# Nanobody variants against a YdhG-like domain-containing protein

The nanobody covers a loop-rich surface on a YdhG-like domain-containing protein from Bacteroidota. Loops, strands and helices meet here to form a patch of nonpolar side chains, with aspartates and glutamines nearby.

Target sequence: MKTLADHYLSLQEPHKSCLLALRDIILSLDPDITHELKYGMPFFCYKGKMFCYLWIHKSYDQPYIGIVEGKHLTHPLLITEKRARMKIMLLDSDQDLPLSLIKDILYQAIQLYKDGTIAIPNKKSK

Starting nanobody: QVQLQESGGGLVQAGGSLRLSCTTSGFTVRRASVSWFRQAPGEEREFVGAILGKGSKTDYADSVKGRFTISRDNAKNTFYLQMNSLKTEDTAVYYCAKGYVTTTDYSDSNYAYWGQGTQVTVSS

The two are predicted to dock like this:
């Protein structure tokens, strides 16, 4: 059985350090963000609802942030490819992360949940 | 620090060929995404073509498709723009550029790092 820790330990450099840094950035954005393995993938949830995940694009060989409700965002740096709902932001493991850009896009994604565009069930029990 | 420098420009007759080089430092070429732009006198800078990620997927402006080819040499940290069947309207300063992230929106505002440019002049 694979855990979040097992997933991150299995990664190869330079992607491993990049994805670990991205994980920490995402978790820092809001106290209501949690991190869990869902469908075999490292997802981040806002108030229990999945909003993004981290992965490696096979053909580009680049880490990326997947935005679950990406179809509701229009941003020149988000790529759809053949996805129906999700969009991705591709990152370069060999450069410093563009923190302001990453945070801007992720805050826009979280805002979809805060303004009710994406419904969140009542969270009193969580 | 990301740096790019173009070379290989010059004077060439219409119908001729020229290969431009974009020598780079500060990032890994084999996975990088780089775009070529050009600017003719009195005109806005326009997209020419891009090479995206390790898979080397390419995309070209309609005006150059079939005549220009982008490639890379990982060992030399260099990208190339091979220009064939050159026309007088290809006369411009050519730039290579890189953004913070890979994009398929080729607006020049999405690119953070630019070379100084190399002049290509196509005579009739």
């Amino acid at each position: 059985m694979k855990t979040l820790a097992d997933h991150y330990l299995s990664l190869q450099e330079p992607h491993k350090s990049c994805l670990l840094a991205l994980r920490d950035i995402i978790l820092s954005l809001d106290p209501d963000i949690t991190h869990e393995l869902k469908y075999g993938m490292p997802f981040f949830c806002y108030k229990g609802k999945m909003f993004c995940y981290l992965w490696i694009h096979k053909s580009y060989d680049q880490p990326y942030i997947g935005i679950v409700e990406g179809k509701h965002l229009t941003h020149p740096l988000l790529i759809t490819e053949k996805r129906a709902r999700m969009k991705i932001m591709l990152l370069d493991s060999d450069q410093d992360l563009p923190l302001s850009l990453i945070k801007d896009i992720l805050y826009q994604a979280i805002q979809l949940y805060k303004d009710g565009t994406i419904a969140i069930p009542n969270k009193k029990s969580k | 620090q990301v740096q790019l420098q173009e070379s290989g420009g010059g004077l060439v007759q219409a119908g001729g060929s020229l290969r431009l080089s974009c020598t780079t430092s500060g990032f890994t070429v084999r996975r990088a995404s780089v775009s070529w732009f050009r600017q003719a006198p009195g005109e806005e800078r326009e997209f020419v073509g891009a090479i995206l990620g390790k898979g080397s997927k390419t995309d070209y402006a309609d005006s150059v498709k079939g005549r220009f080819t982008i490639s890379r040499d990982n060992a030399k940290n260099t990208f190339y723009l091979q220009m064939n069947s050159l026309k007088t309207e290809d006369t411009a300063v050519y730039y290579c550029a890189k953004g913070y992230v890979t994009t398929t929106d080729y607006s020049d505002s999405n690119y953070a790092y630019w070379g100084q440019g190399t002049q290509v002049t196509v005579s009739s």

All structures and binding changes described here come from computation, and none has been measured. Residues are numbered sequentially along each chain, without an antibody numbering scheme. Each mutant is built on and compared with the baseline, meaning the best design up to that point.

## CDR3 and the target surface around L90 and P98

G99D, in CDR3, is predicted to be harmful, so the starting design remains the baseline. The glycine only grazes target Q95, and with aspartate the nanobody has no reliable placement on the target. The loop may need glycine's small size or flexibility, but so faint a contact does not settle the cause.

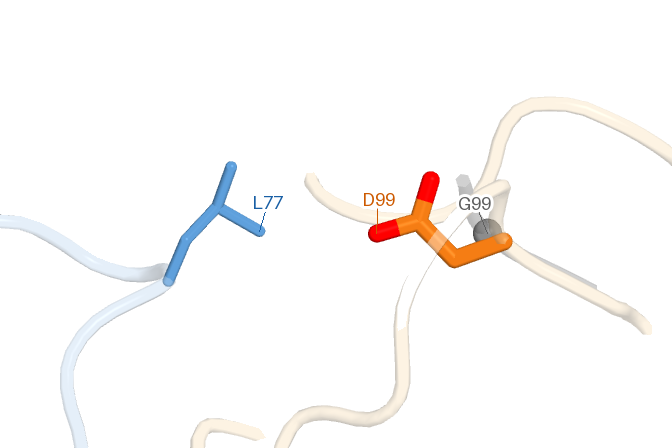
G99D is shown near target L77, with the old side chain gray, the new one orange and target residues blue. Throughout, dashed lines are the polar contacts of just the one model drawn; the description keeps to bonds found in a majority of the models.

Y100S, at the next position, gives a poorer predicted binder and is dropped. The tyrosine rests against target P98, whereas the serine mutant's binding mode is uncertain. Serine is plausibly too short to cover the proline ring.

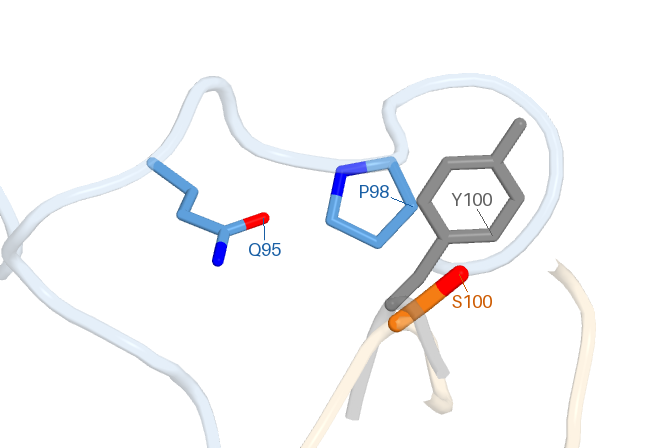
Y100S is shown with target Q95 and P98.

T102V is predicted to be very helpful and becomes the baseline. The CDR3 threonine hydrogen-bonds to target Q62 and lies against target L90. Valine, similar in shape but with a methyl in place of the hydroxyl, gives up that bond, touches both target Y60 and L90, and forms a main-chain hydrogen bond with the L90 backbone.

Elsewhere, binder R31 gains contact with target Q62, binder V101 reaches target L91, and the backbone of binder G99 bonds to target Q95. A fully nonpolar side chain probably suits the space by Y60 and L90, letting the loop sit more closely.

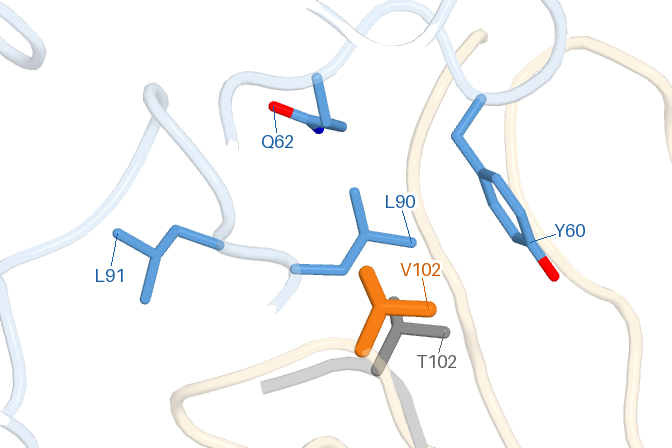
T102V is shown among target Y60, Q62, L90 and L91.

Y100E and V101I together make a better predicted binder, and both are carried forward. Glutamate preserves the tyrosine's contact with target P98 and its backbone hydrogen bond to target Q95, so a ring appears unnecessary. Isoleucine keeps valine's contacts with target L77, L91 and L101 while exchanging M89 for P98, and binder T103 loses touch with target L77. The extra carbon may fill this nonpolar patch better, but neither replacement can be credited separately.

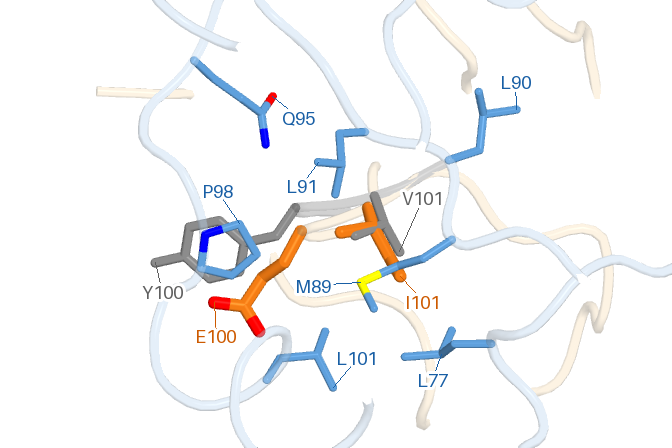
Y100E and V101I are shown with target residues including L77, M89, L91, Q95 and P98.

## CDR1, CDR2 and the target surface around Y60

Pairing R31L in CDR1 with G55F in CDR2 is predicted to be very harmful, and the baseline stays. Binder R31 forms salt bridges with target D61 and D94 and lies against target P14 and Q62. Binder G55 shares a main-chain hydrogen bond with target S59. The mutant yields no trustworthy complex. Leucine cannot pair with the acids, and phenylalanine may strain or crowd CDR2, so either could be responsible.

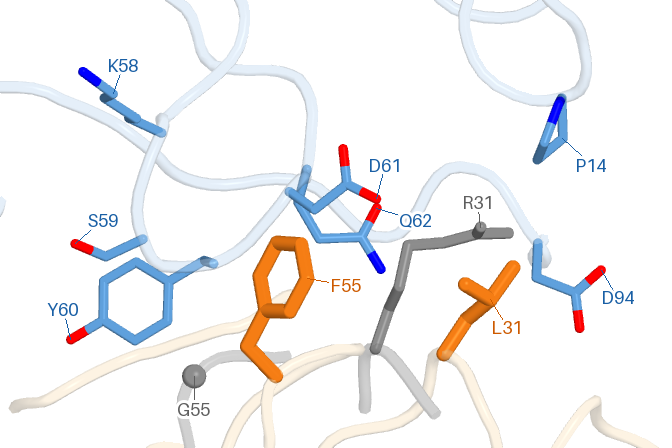
R31L and G55F are shown with target P14, D94 and the stretch from K58 to Q62.

With S33D in CDR1, the nanobody is a much poorer predicted binder, so serine is retained. It only brushes target Y60, and the aspartate mutant cannot be placed with confidence. A charge beside the aromatic ring might be costly to bury, though the contacts do not explain a loss this large.

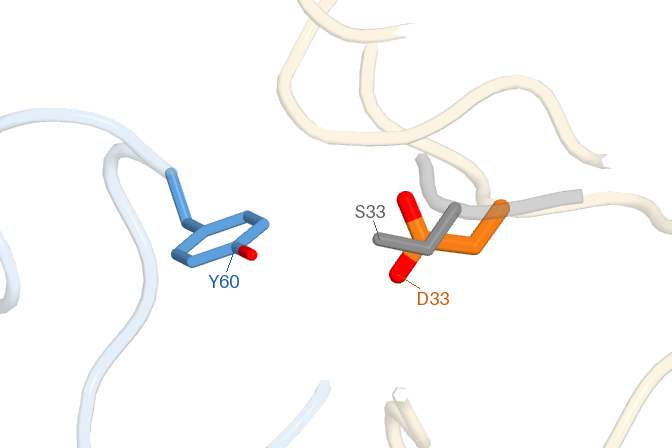
S33D is shown beside target Y60.

## CDR3 along the nonpolar patch and its polar edge

E100P is predicted to be very harmful and is set aside. Glutamate contacts target P98 and bonds through its backbone to target Q95, while proline does neither and meets target L77 instead. The interface rearranges: binder I101 picks up target Y60, Q62 and L90, but binder T28, R31 and L52 lose their packing against target D94, Q62 and Y60, respectively. Proline restricts the backbone and lacks an amide hydrogen, which probably forces a different loop shape.

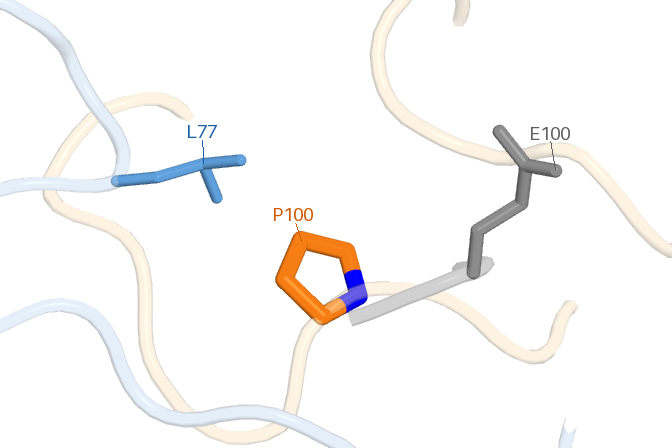
E100P is shown with target L77, with the old binder superimposed on the new pose.

The K98Q mutant is a far poorer predicted binder, and lysine stays. Binder K98 makes a salt bridge with target D92 and a hydrogen bond to target Q95. With glutamine, no dependable arrangement emerges. An amide can still form hydrogen bonds, so the missing positive charge, perhaps along with the shorter reach, is the likely cause.

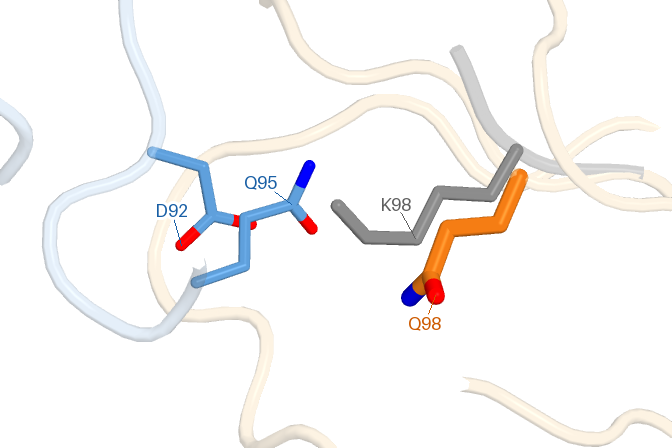
K98Q is shown with target D92 and Q95, with the mutant superimposed on the baseline's pose.

V102W is predicted to be highly harmful, leaving the baseline unchanged. Valine fits against target Y60 and L90 where the two backbones are close enough to hydrogen-bond. The tryptophan mutant's position on the target is unresolved, and its large indole probably has no room at so close an approach.

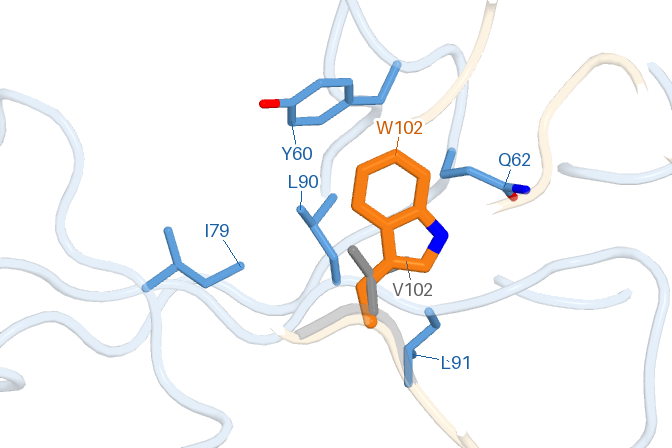
V102W is shown among target Y60, Q62, I79, L90 and L91.

I101L is predicted to be helpful and joins the baseline. Leucine keeps isoleucine's contacts with target L77, L91, P98 and L101 and also reaches target M89, although binder R31 stops packing against target Q62. The two side chains are isomers, so the gain likely comes from shape: branching one carbon farther from the backbone seems to match the patch better.

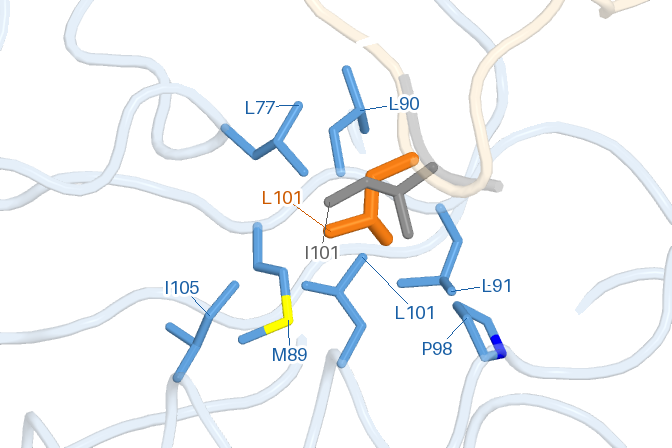
Binder I101L is shown with target residues including L77, M89, L91, P98 and L101.

## The acidic rim and the surface around target L77

Combining R31W in CDR1 with N110T in CDR3 produces a much poorer predicted binder, and neither is kept. Tryptophan still touches target P14 and keeps the backbone hydrogen bond to target Q62, but it loses target D61 and merely rests against target D94, where arginine forms a salt bridge. Threonine keeps asparagine's contact with target L77 and adds P76.

Binder G55 also loses its backbone bond with target S59, and binder V102 parts from target Y60. Losing arginine's polar interactions is a plausible cause, though the pair does not isolate it.

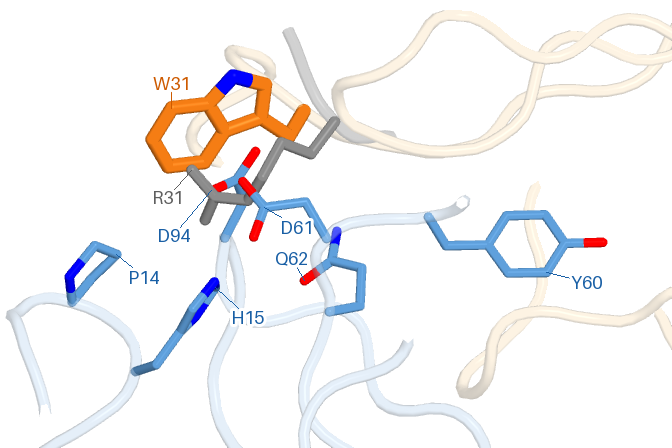
R31W is shown with target P14, H15, Y60, D61, Q62 and D94.

K98H with E100M, both in CDR3, is predicted to be very harmful, so the baseline holds. The lysine engages target D92 and Q95, and the glutamate lies on target P98. No convincing complex is obtained for the mutant. Histidine is shorter than lysine and mostly neutral, so the result fits the charge requirement suggested by K98Q, but methionine may contribute too.

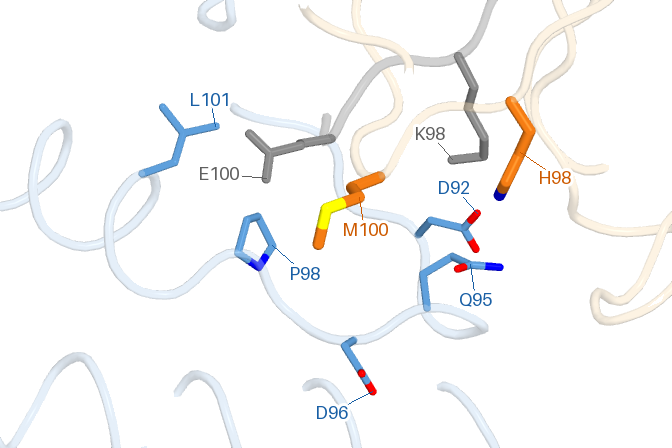
K98H and E100M are shown with target D92, Q95, D96, P98 and L101.

The mutant carrying K54V in CDR2 and N110W in CDR3 is a far poorer predicted binder and is discarded. Valine touches target Y60 and D61 but lacks lysine's salt bridge to D61, and its backbone hydrogen bond shifts from target Y60 to S59. Tryptophan extends asparagine's contact with target L77 to H75 and P76.

Binder R31 also adjusts, trading its hydrogen bonds with target D61 and Q62 for a salt bridge to the former and packing against the latter. The altered polar network may outweigh the wider contact, but the two replacements cannot be judged separately.

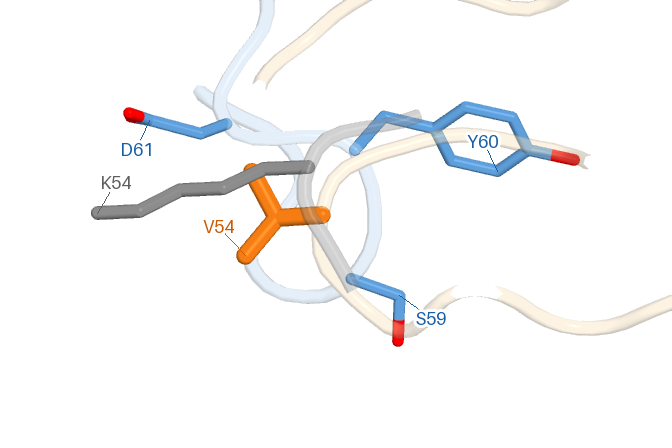
K54V is shown with target S59, Y60 and D61.

R31L, this time with D105Y in CDR3, is predicted to be strongly harmful, and neither is adopted. Binder R31 touches target P14, hydrogen-bonds with target D61 and Q62 and pairs with target D94, whereas binder D105 scarcely reaches target P76. How the mutant would sit is unclear. Every mutant lacking R31 fares badly, which points to the arginine, although each also carries another replacement.

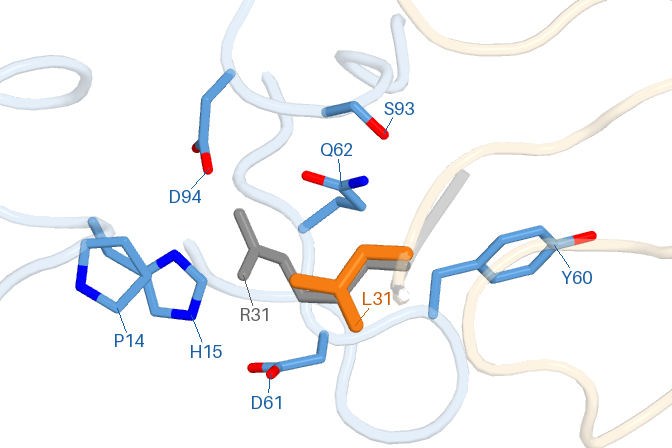
R31L is shown with target residues including P14, D61, Q62 and D94, with the mutant superimposed on the baseline's pose.

L101F in the binder's CDR3 makes a much poorer predicted binder, so leucine remains. It nestles among target L77, M89, L91, P98 and L101, while phenylalanine leaves the complex poorly defined. Both are nonpolar, which suggests that the rigid ring is too large or too flat for this site.

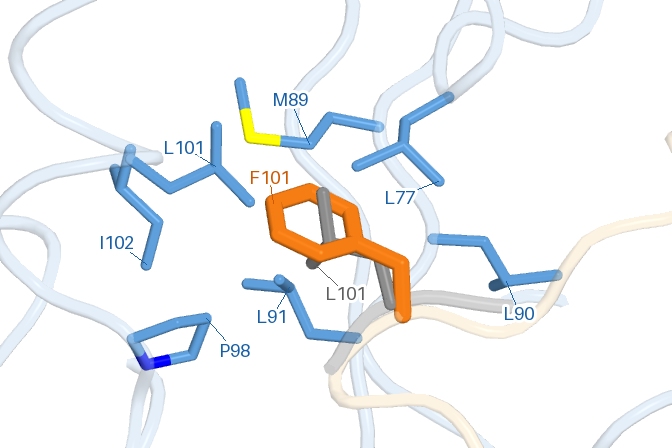
Binder L101F is shown with target L77, M89, L90, L91, P98, L101 and I102.

## The whole interface

The best design of the series differs from the start by Y100E, V101L and T102V. It is a far better predicted binder than the starting nanobody, and its interface is modelled with confidence.

Final nanobody: QVQLQESGGGLVQAGGSLRLSCTTSGFTVRRASVSWFRQAPGEEREFVGAILGKGSKTDYADSVKGRFTISRDNAKNTFYLQMNSLKTEDTAVYYCAKGELVTTDYSDSNYAYWGQGTQVTVSS

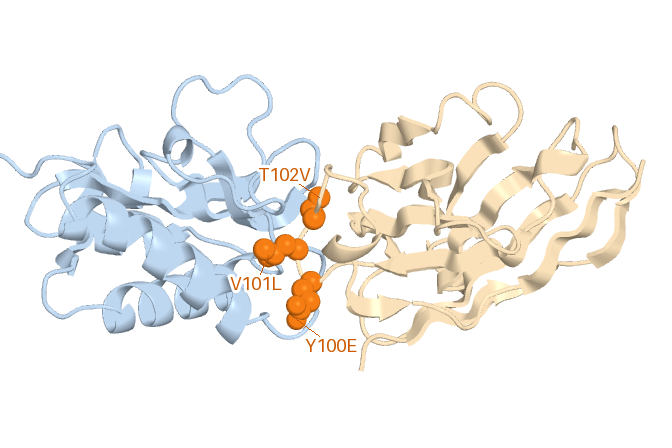
The final complex is shown with the target pale blue, the binder pale orange and the side chains that differ from the start as orange spheres.

The predictions favor closely fitted aliphatic side chains in the middle of CDR3. Binder position 101 does best with leucine against target L77, M89, L91, P98 and L101. Position 102 does best with valine against target Y60 and L90, its backbone bonded to that of L90. Position 100 accepts tyrosine or glutamate, both long enough to reach target P98.

Around this core, the predictions favor positive charges facing the target's aspartates: binder K98 with target D92, binder R31 with target D94, and binder K54 with target D61. The case is clearest for K98, the only one of these replaced on its own. They argue against aromatic bulk at binder positions 101 and 102, serine or proline at 100, and aspartate in place of the small S33 or G99.